# Reading the interface of a minibinder and a DUF218 protein

The surface that our binder covered was a stretch of helices bordered by loops, with basic side chains lying alongside aromatic and aliphatic ones. It belonged to a DUF218 domain-containing protein from Aliiroseovarius, and the binder was a helical miniprotein of 94 residues.

Here is the target, possibly one domain of the full protein: MVLGAKLTPDGRATGALRRRAGHAAQLWHRGEIDLIVVSGGVPQSGITEASAMAELLRETGVAGERIILEGQARNTWENIALSRPLIPVGAEITLITDSYHAPRARLMARRQGVRVRVDCPSDRHTPLPLRLQSRLREAAAMLYYLFLGPRL

And here is the starting binder: GEEEEDEDYEGVDPELRRAERRRIYRELMRLLRELLAAFRRGEPASRAEVRRIGRELNDIIDRNRINHALDTLKIIILLILIYIEMRLRAEEAA

A model of the two together, with the target as the first chain:
Amino acid sequence: MVLGAKLTPDGRATGALRRRAGHAAQLWHRGEIDLIVVSGGVPQSGITEASAMAELLRETGVAGERIILEGQARNTWENIALSRPLIPVGAEITLITDSYHAPRARLMARRQGVRVRVDCPSDRHTPLPLRLQSRLREAAAMLYYLFLGPRL
Amino acid sequence: GEEEEDEDYEGVDPELRRAERRRIYRELMRLLRELLAAFRRGEPASRAEVRRIGRELNDIIDRNRINHALDTLKIIILLILIYIEMRLRAEEAA
């Protein structure tokens, strides 16, 4: 399960999308995963996040029949909720997102009763101040979601 | 500002990046003002509206998590949402 990130304003995959798709492709080529659900439905210039990731995966040689698009999700909660039915019951689920977002994404999966293992691409390309800022924002978001609980 | 350091937007026209930042900022600020106005009314009927707007603000923050230029504002808004939810829960328990 690969979580979407925003497209650029001109409809291209951001570096975040490219890195997540590339990470999924590496796991697939190593035989660590065998089915890839790409999730994200926010269109930009007629292109969804899911379709952009699927294109990137095909370019890396992932078999097209192993790529499932979830093209309706508008947020992280929906990425998980709408992707889960596309995955066989009893399958082990690897969740791929950015490392700073992984704790909140894992919480959202747990709140939906979806057991996941998280596997993130490296963030060493991002300057340390930005990495810290993202983690601080996610910590605040985690606190907010803890107060909301099942009221999501 | 932080757009020059953001590798996720490599190759994107700098003006398009700035326009996106301005659009997100305006949307967040509009909703924050609506949230605070609804909260100031203090009526039980306004509590559902406050929570709805708060969820909308959070969804915008989540959708734009890779745009670091506004992370300080996003953090401030999230802290405001937490404070407001604490206040609403205290009022409902009373």

Every structure and outcome here came from a prediction model, and nothing was measured in an assay. Each trial was compared with the reference, meaning the best design up to that point, and its substitutions were carried forward only if it did better.

## Helix 4 and the amino-terminal region

We began with L81F, which was predicted to be an affinity-reducing change. The binder's Leu81, in helix 4, had rested on the target's Tyr144. Phenylalanine kept that contact and reached Leu148, but the binder's Ile82 and Arg89 lost their packing against the target's Phe147. The ring may have gained its contact at its neighbours' expense.

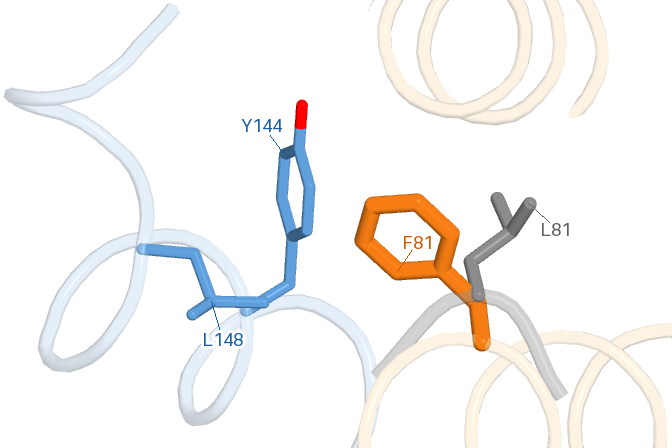
L81F beside the target's Tyr144 and Leu148, with the old side chain gray, the new one orange and target residues blue. Throughout, dashed lines are the polar contacts of just the one model drawn; only those that persist from model to model count as bonds in the text.

According to the structural model, D8S + E20K greatly decreased binding. The binder's Asp8, in helix 1, had hydrogen-bonded to the target's backbone at Gly15 and Ala16 and formed a salt bridge with Arg19. Its Glu20, in helix 2, had paired with the target's Lys6. The variant could not be placed reliably on the target. Removing both acids and putting a lysine opposite a lysine was a plausible cause, though neither substitution could be blamed separately.

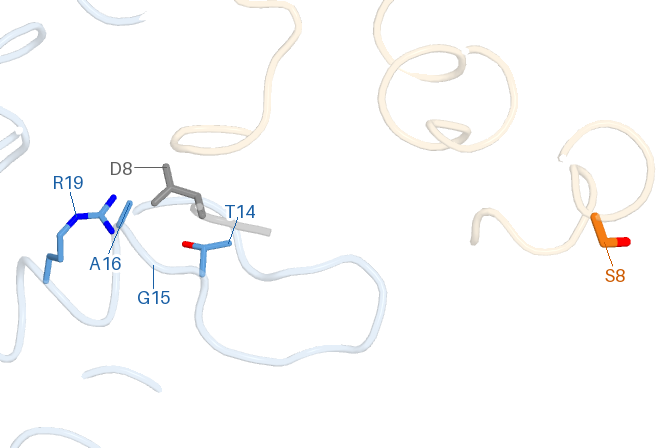
D8S, laid onto the reference pose, near the target's Gly15, Ala16 and Arg19.

The computed outcome of D8E was a complex of essentially unchanged stability. Glutamate preserved the hydrogen bonds to the target's Gly15 and Ala16 and the salt bridge with Arg19, so there seemed to be room for a longer acid.

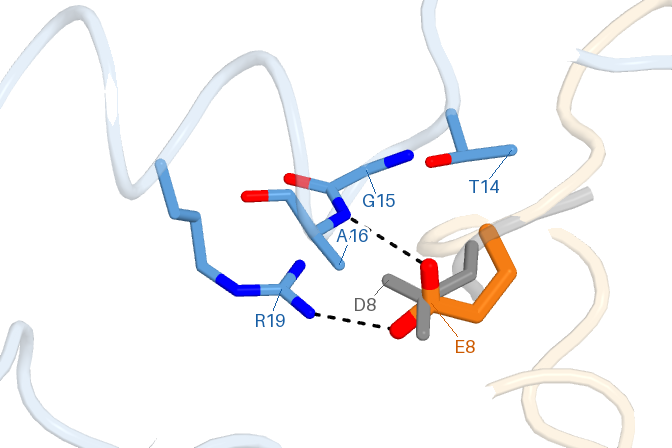
D8E beside the target's Gly15, Ala16 and Arg19.

With I75D, the binder was expected to bind far worse. Ile75, in helix 4, had packed against the target's Leu136 and Arg137. Aspartate traded that packing for a salt bridge with Arg137, and hydrogen bonds from the binder's Asp62, Arg65 and His68 disappeared. An arginine has a long hydrocarbon stem as well as a charge, and this position apparently needed to cover the stem and the adjacent leucine.

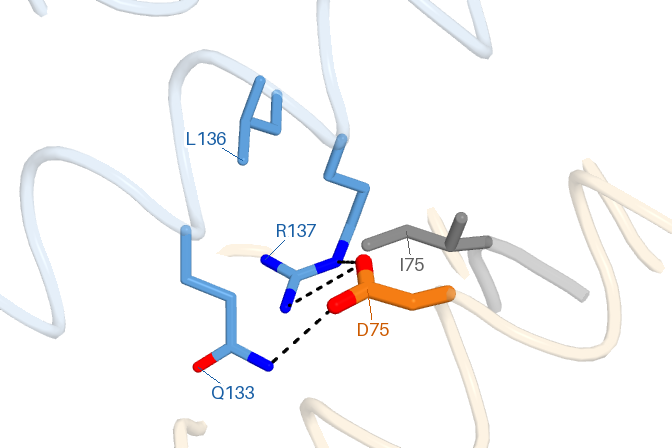
I75D beside the target's Leu136 and Arg137.

In the D8Q variant, predicted recognition of the target was intact. Glutamine still hydrogen-bonded to the target's backbone at Gly15 and Ala16, but made no salt bridge with Arg19. The binder's Glu7 took up that pairing, which may explain why the charge at position 8 was dispensable.

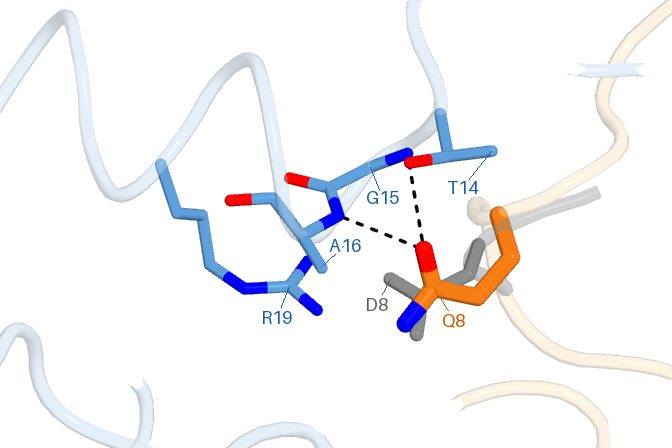
D8Q beside the target's Gly15, Ala16 and Arg19.

The binder bearing V12Y + R63E was modelled as engaging the target less tightly than the reference did. Val12, in a binder loop, had touched the target's Thr8 and Pro9. Tyrosine added Lys6, while the binder's Tyr9 and Glu20 slipped off Pro9. In helix 3, Arg63 had packed on the target's Val42, whereas glutamate only grazed Lys6 and Arg74. Either disturbance could have been responsible.

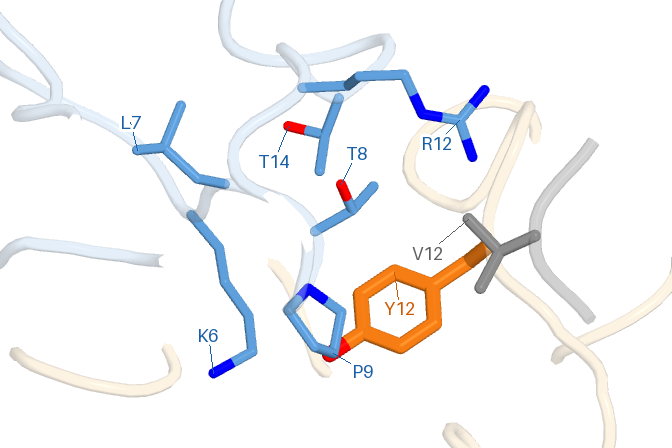
V12Y near the target's Lys6, Thr8 and Pro9.

E20V + I61F was predicted to be strongly affinity-reducing. Valine could not reproduce the salt bridge from the binder's Glu20 to the target's Lys6, and phenylalanine enlarged a helix 3 residue that had scarcely reached the target's Arg137. No dependable bound structure emerged. Suspicion again fell on Glu20, but the new ring might also have disturbed the binder's own packing.

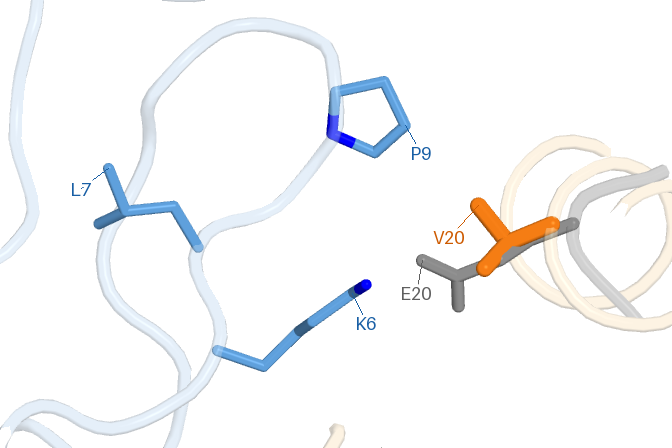
E20V near the target's Lys6, Leu7 and Pro9.

In the model, L81W + M86L decreased binding. Like phenylalanine, tryptophan at binder position 81 added the target's Leu148 to the contact with Tyr144, and this time the binder's Ile82 lost Tyr144. Leucine at 86 lay against the target's Phe147, as methionine had. Crowding by the ring would fit both trials at 81, although M86L could have contributed.

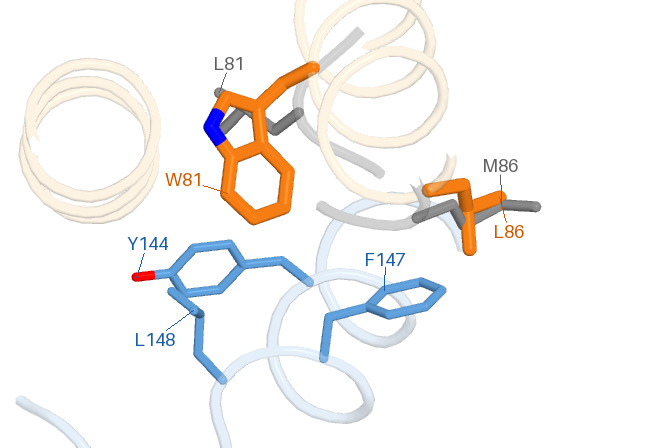
L81W + M86L beside the target's Tyr144, Phe147 and Leu148.

## The polar centre and its surroundings

The predicted outcome of L16E + R65Q was a more stable complex, and this variant became the reference. The binder's Arg65, in the loop before helix 4, had packed on the target's Tyr100 and His101, with its positive charge close to the target's Arg20. Glutamine kept the packing, removed the like-charge pairing and hydrogen-bonded to His101, though a bond to the backbone of Gly4 was lost.

In helix 2, L16E gave up packing on the target's Pro9 and put an acid near its Asp10. The chemistry pointed to R65Q as the helpful substitution, but it was never tested alone.

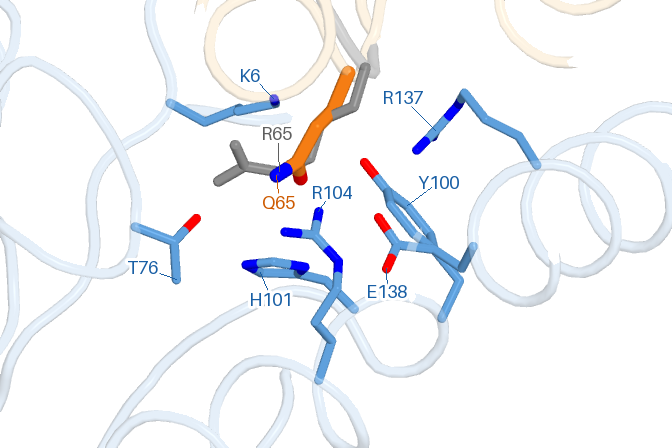
R65Q among the target's Tyr100, His101, Arg104 and Arg137.

With D71N, the binder was expected to bind worse. Asp71, in helix 4, had packed on the target's Gln133 and Arg137 and formed a salt bridge with the latter. Asparagine hydrogen-bonded to Ser134 and Arg137, but lost both the charge pairing and the packing on that arginine, which the new bonds apparently did not repay.

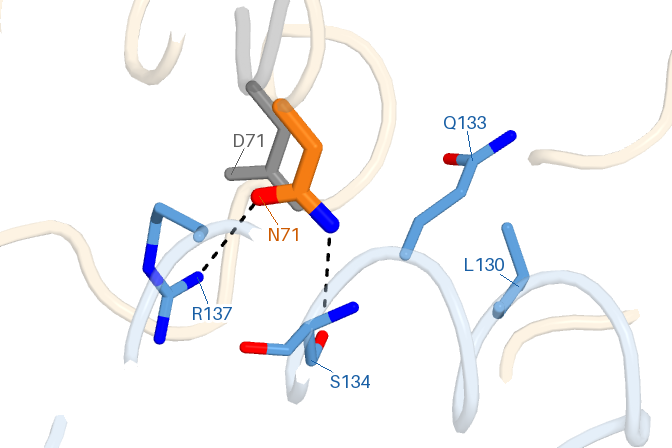
D71N beside the target's Gln133, Ser134 and Arg137.

In the R63Q variant, computed recognition of the target was better, and it became the new reference. The binder's Arg63 had by now been lying against the target's Val42 and Arg74. Glutamine kept Val42 and hydrogen-bonded to the backbone of Arg74, and the binder's Asp8 and Tyr9 also gained contacts. A neutral amide probably suited an arginine neighbour better than another positive charge did.

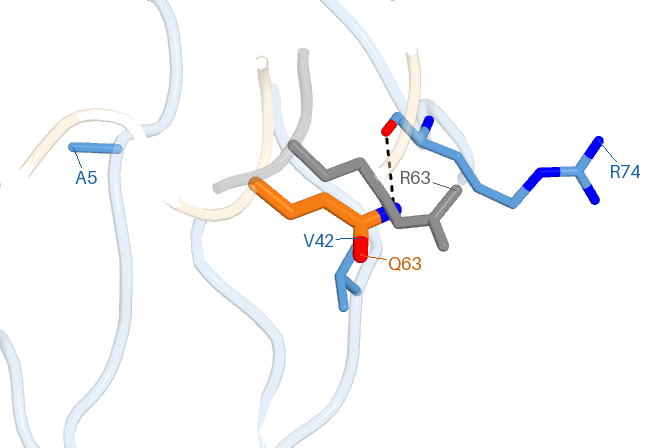
R63Q beside the target's Val42 and Arg74.

The binder bearing N58F + R89Q was predicted to engage the target less tightly than the reference did. Asn58, in helix 3, had packed on the target's Tyr145 and Leu152, with a backbone hydrogen bond to Tyr145. Phenylalanine exchanged these for packing on Arg104, Ala141 and Tyr144. In helix 4, replacing Arg89 lost packing on the target's Leu148 and shifted a hydrogen bond from that residue's backbone to Phe147's. Either change might have cost binding.

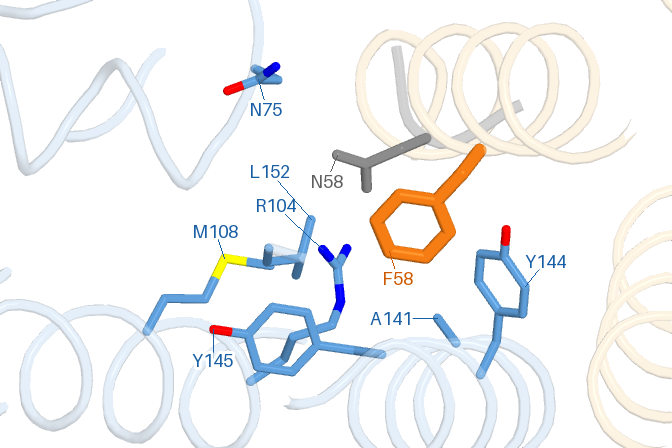
N58F among the target's Arg104, Ala141, Tyr144, Tyr145 and Leu152.

D71N, now made in the reference carrying Gln63, was modelled as an affinity-neutral change. Asparagine again replaced the salt bridge with hydrogen bonds to the target's Ser134 and Arg137, but this time it stayed packed on Arg137. That may account for the difference, and it showed how an outcome could depend on the rest of the binder.

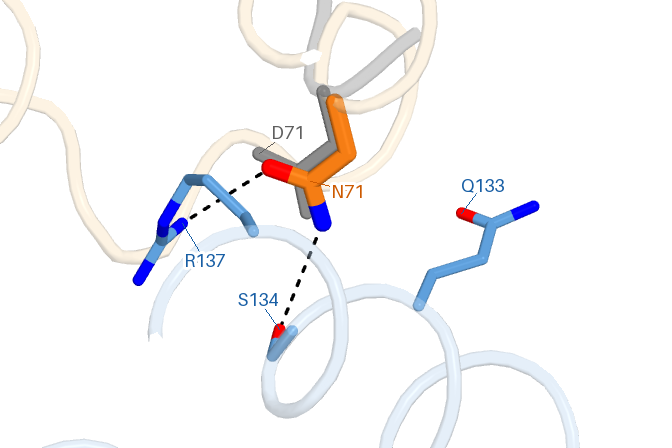
D71N near the target's Gln133, Ser134 and Arg137.

## The target's carboxy-terminal helix and tail

According to the structural model, I82T decreased binding. The binder's Ile82 had packed on the target's Leu143, Tyr144 and Leu148. Threonine kept Leu143 and touched Phe147, but lost the other two. A smaller, more polar side chain presumably filled this hydrophobic patch less well.

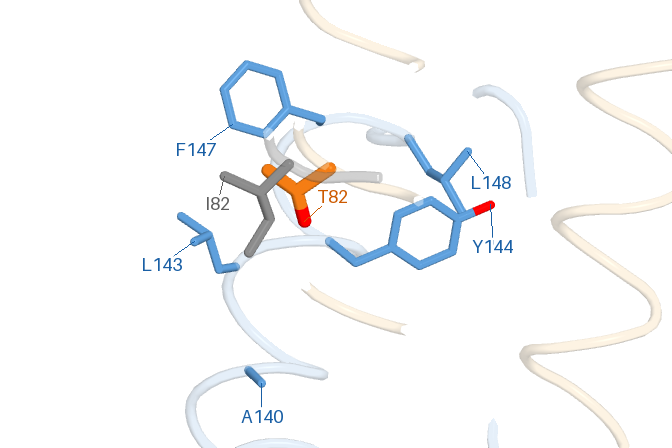
I82T among the target's Leu143, Tyr144, Phe147 and Leu148.

N58F + M86I was computed to destabilize the complex greatly. Phenylalanine again abandoned the target's Tyr145 and Leu152 for Arg104, Ala141 and Tyr144. Isoleucine at binder position 86 packed on the target's Phe147, where methionine had only brushed Leu148. N58F was a suspect in both its pairings, but these contacts did not explain why this loss was so large.

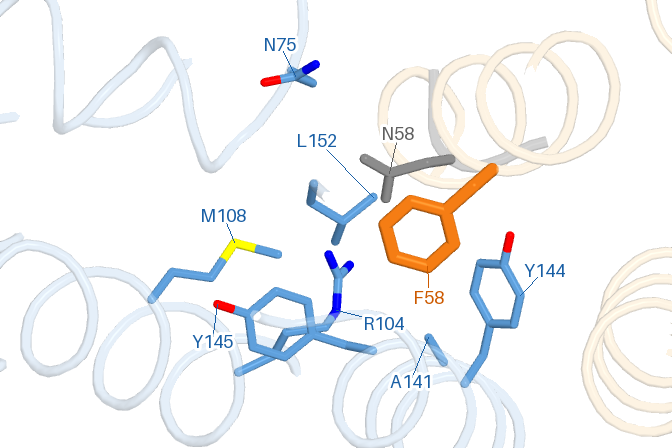
N58F near the target's Arg104, Tyr144, Tyr145 and Leu152.

With R51V + R55A, the binder was expected to bind about equally well. In helix 3, valine packed on the target's Pro150 as Arg51 had, and neither arginine nor alanine at 55 held a lasting contact. These two charges seemed to contribute little.

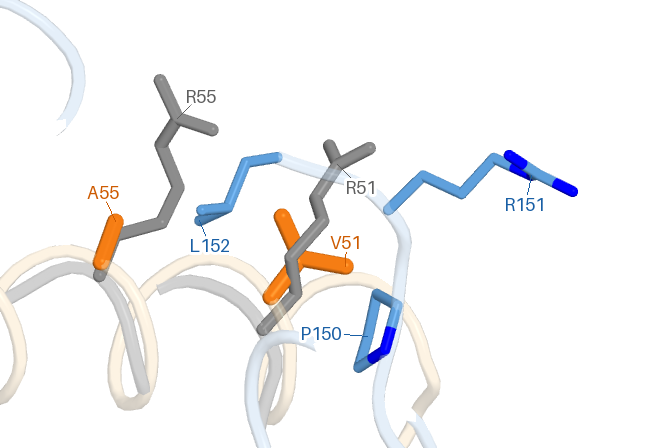
R51V + R55A near the target's Pro150, Arg151 and Leu152.

## The interface as a whole

The best design carried L16E + R63Q + R65Q. It had a confidently modelled interface and was predicted to bind far better than the starting binder.

Its sequence was: GEEEEDEDYEGVDPEERRAERRRIYRELMRLLRELLAAFRRGEPASRAEVRRIGRELNDIIDQNQINHALDTLKIIILLILIYIEMRLRAEEAA

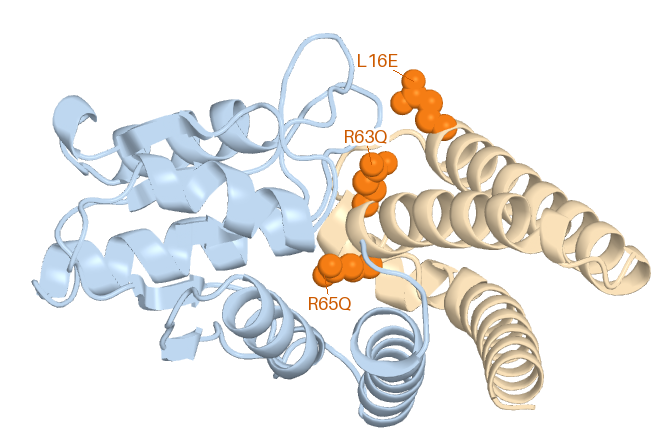
The final complex, with the target pale blue, the binder pale orange and the side chains that differ from the start as orange spheres.

So what did this target want? The predictions favored hydrophobic side chains along the binder's helix 4: isoleucine at 75 against the target's Leu136 and Arg137, and leucine at 81 and isoleucine at 82 around its Tyr144. In the polar centre, they favored glutamine over arginine at binder position 63 and probably at 65, both near target arginines. Aspartate was the safer choice at 71, while position 8 accepted aspartate, glutamate or glutamine, each bonding to the target's backbone. The binder's Asp62 and Leu78 also made extensive contacts, but went untested.

The predictions argued against an acid at binder position 75, a small polar residue at 82 and an aromatic ring at 81. Less certainly, because those substitutions always came in pairs, they argued against putting phenylalanine at 58 or giving up the acid at 20 that faced the target's Lys6.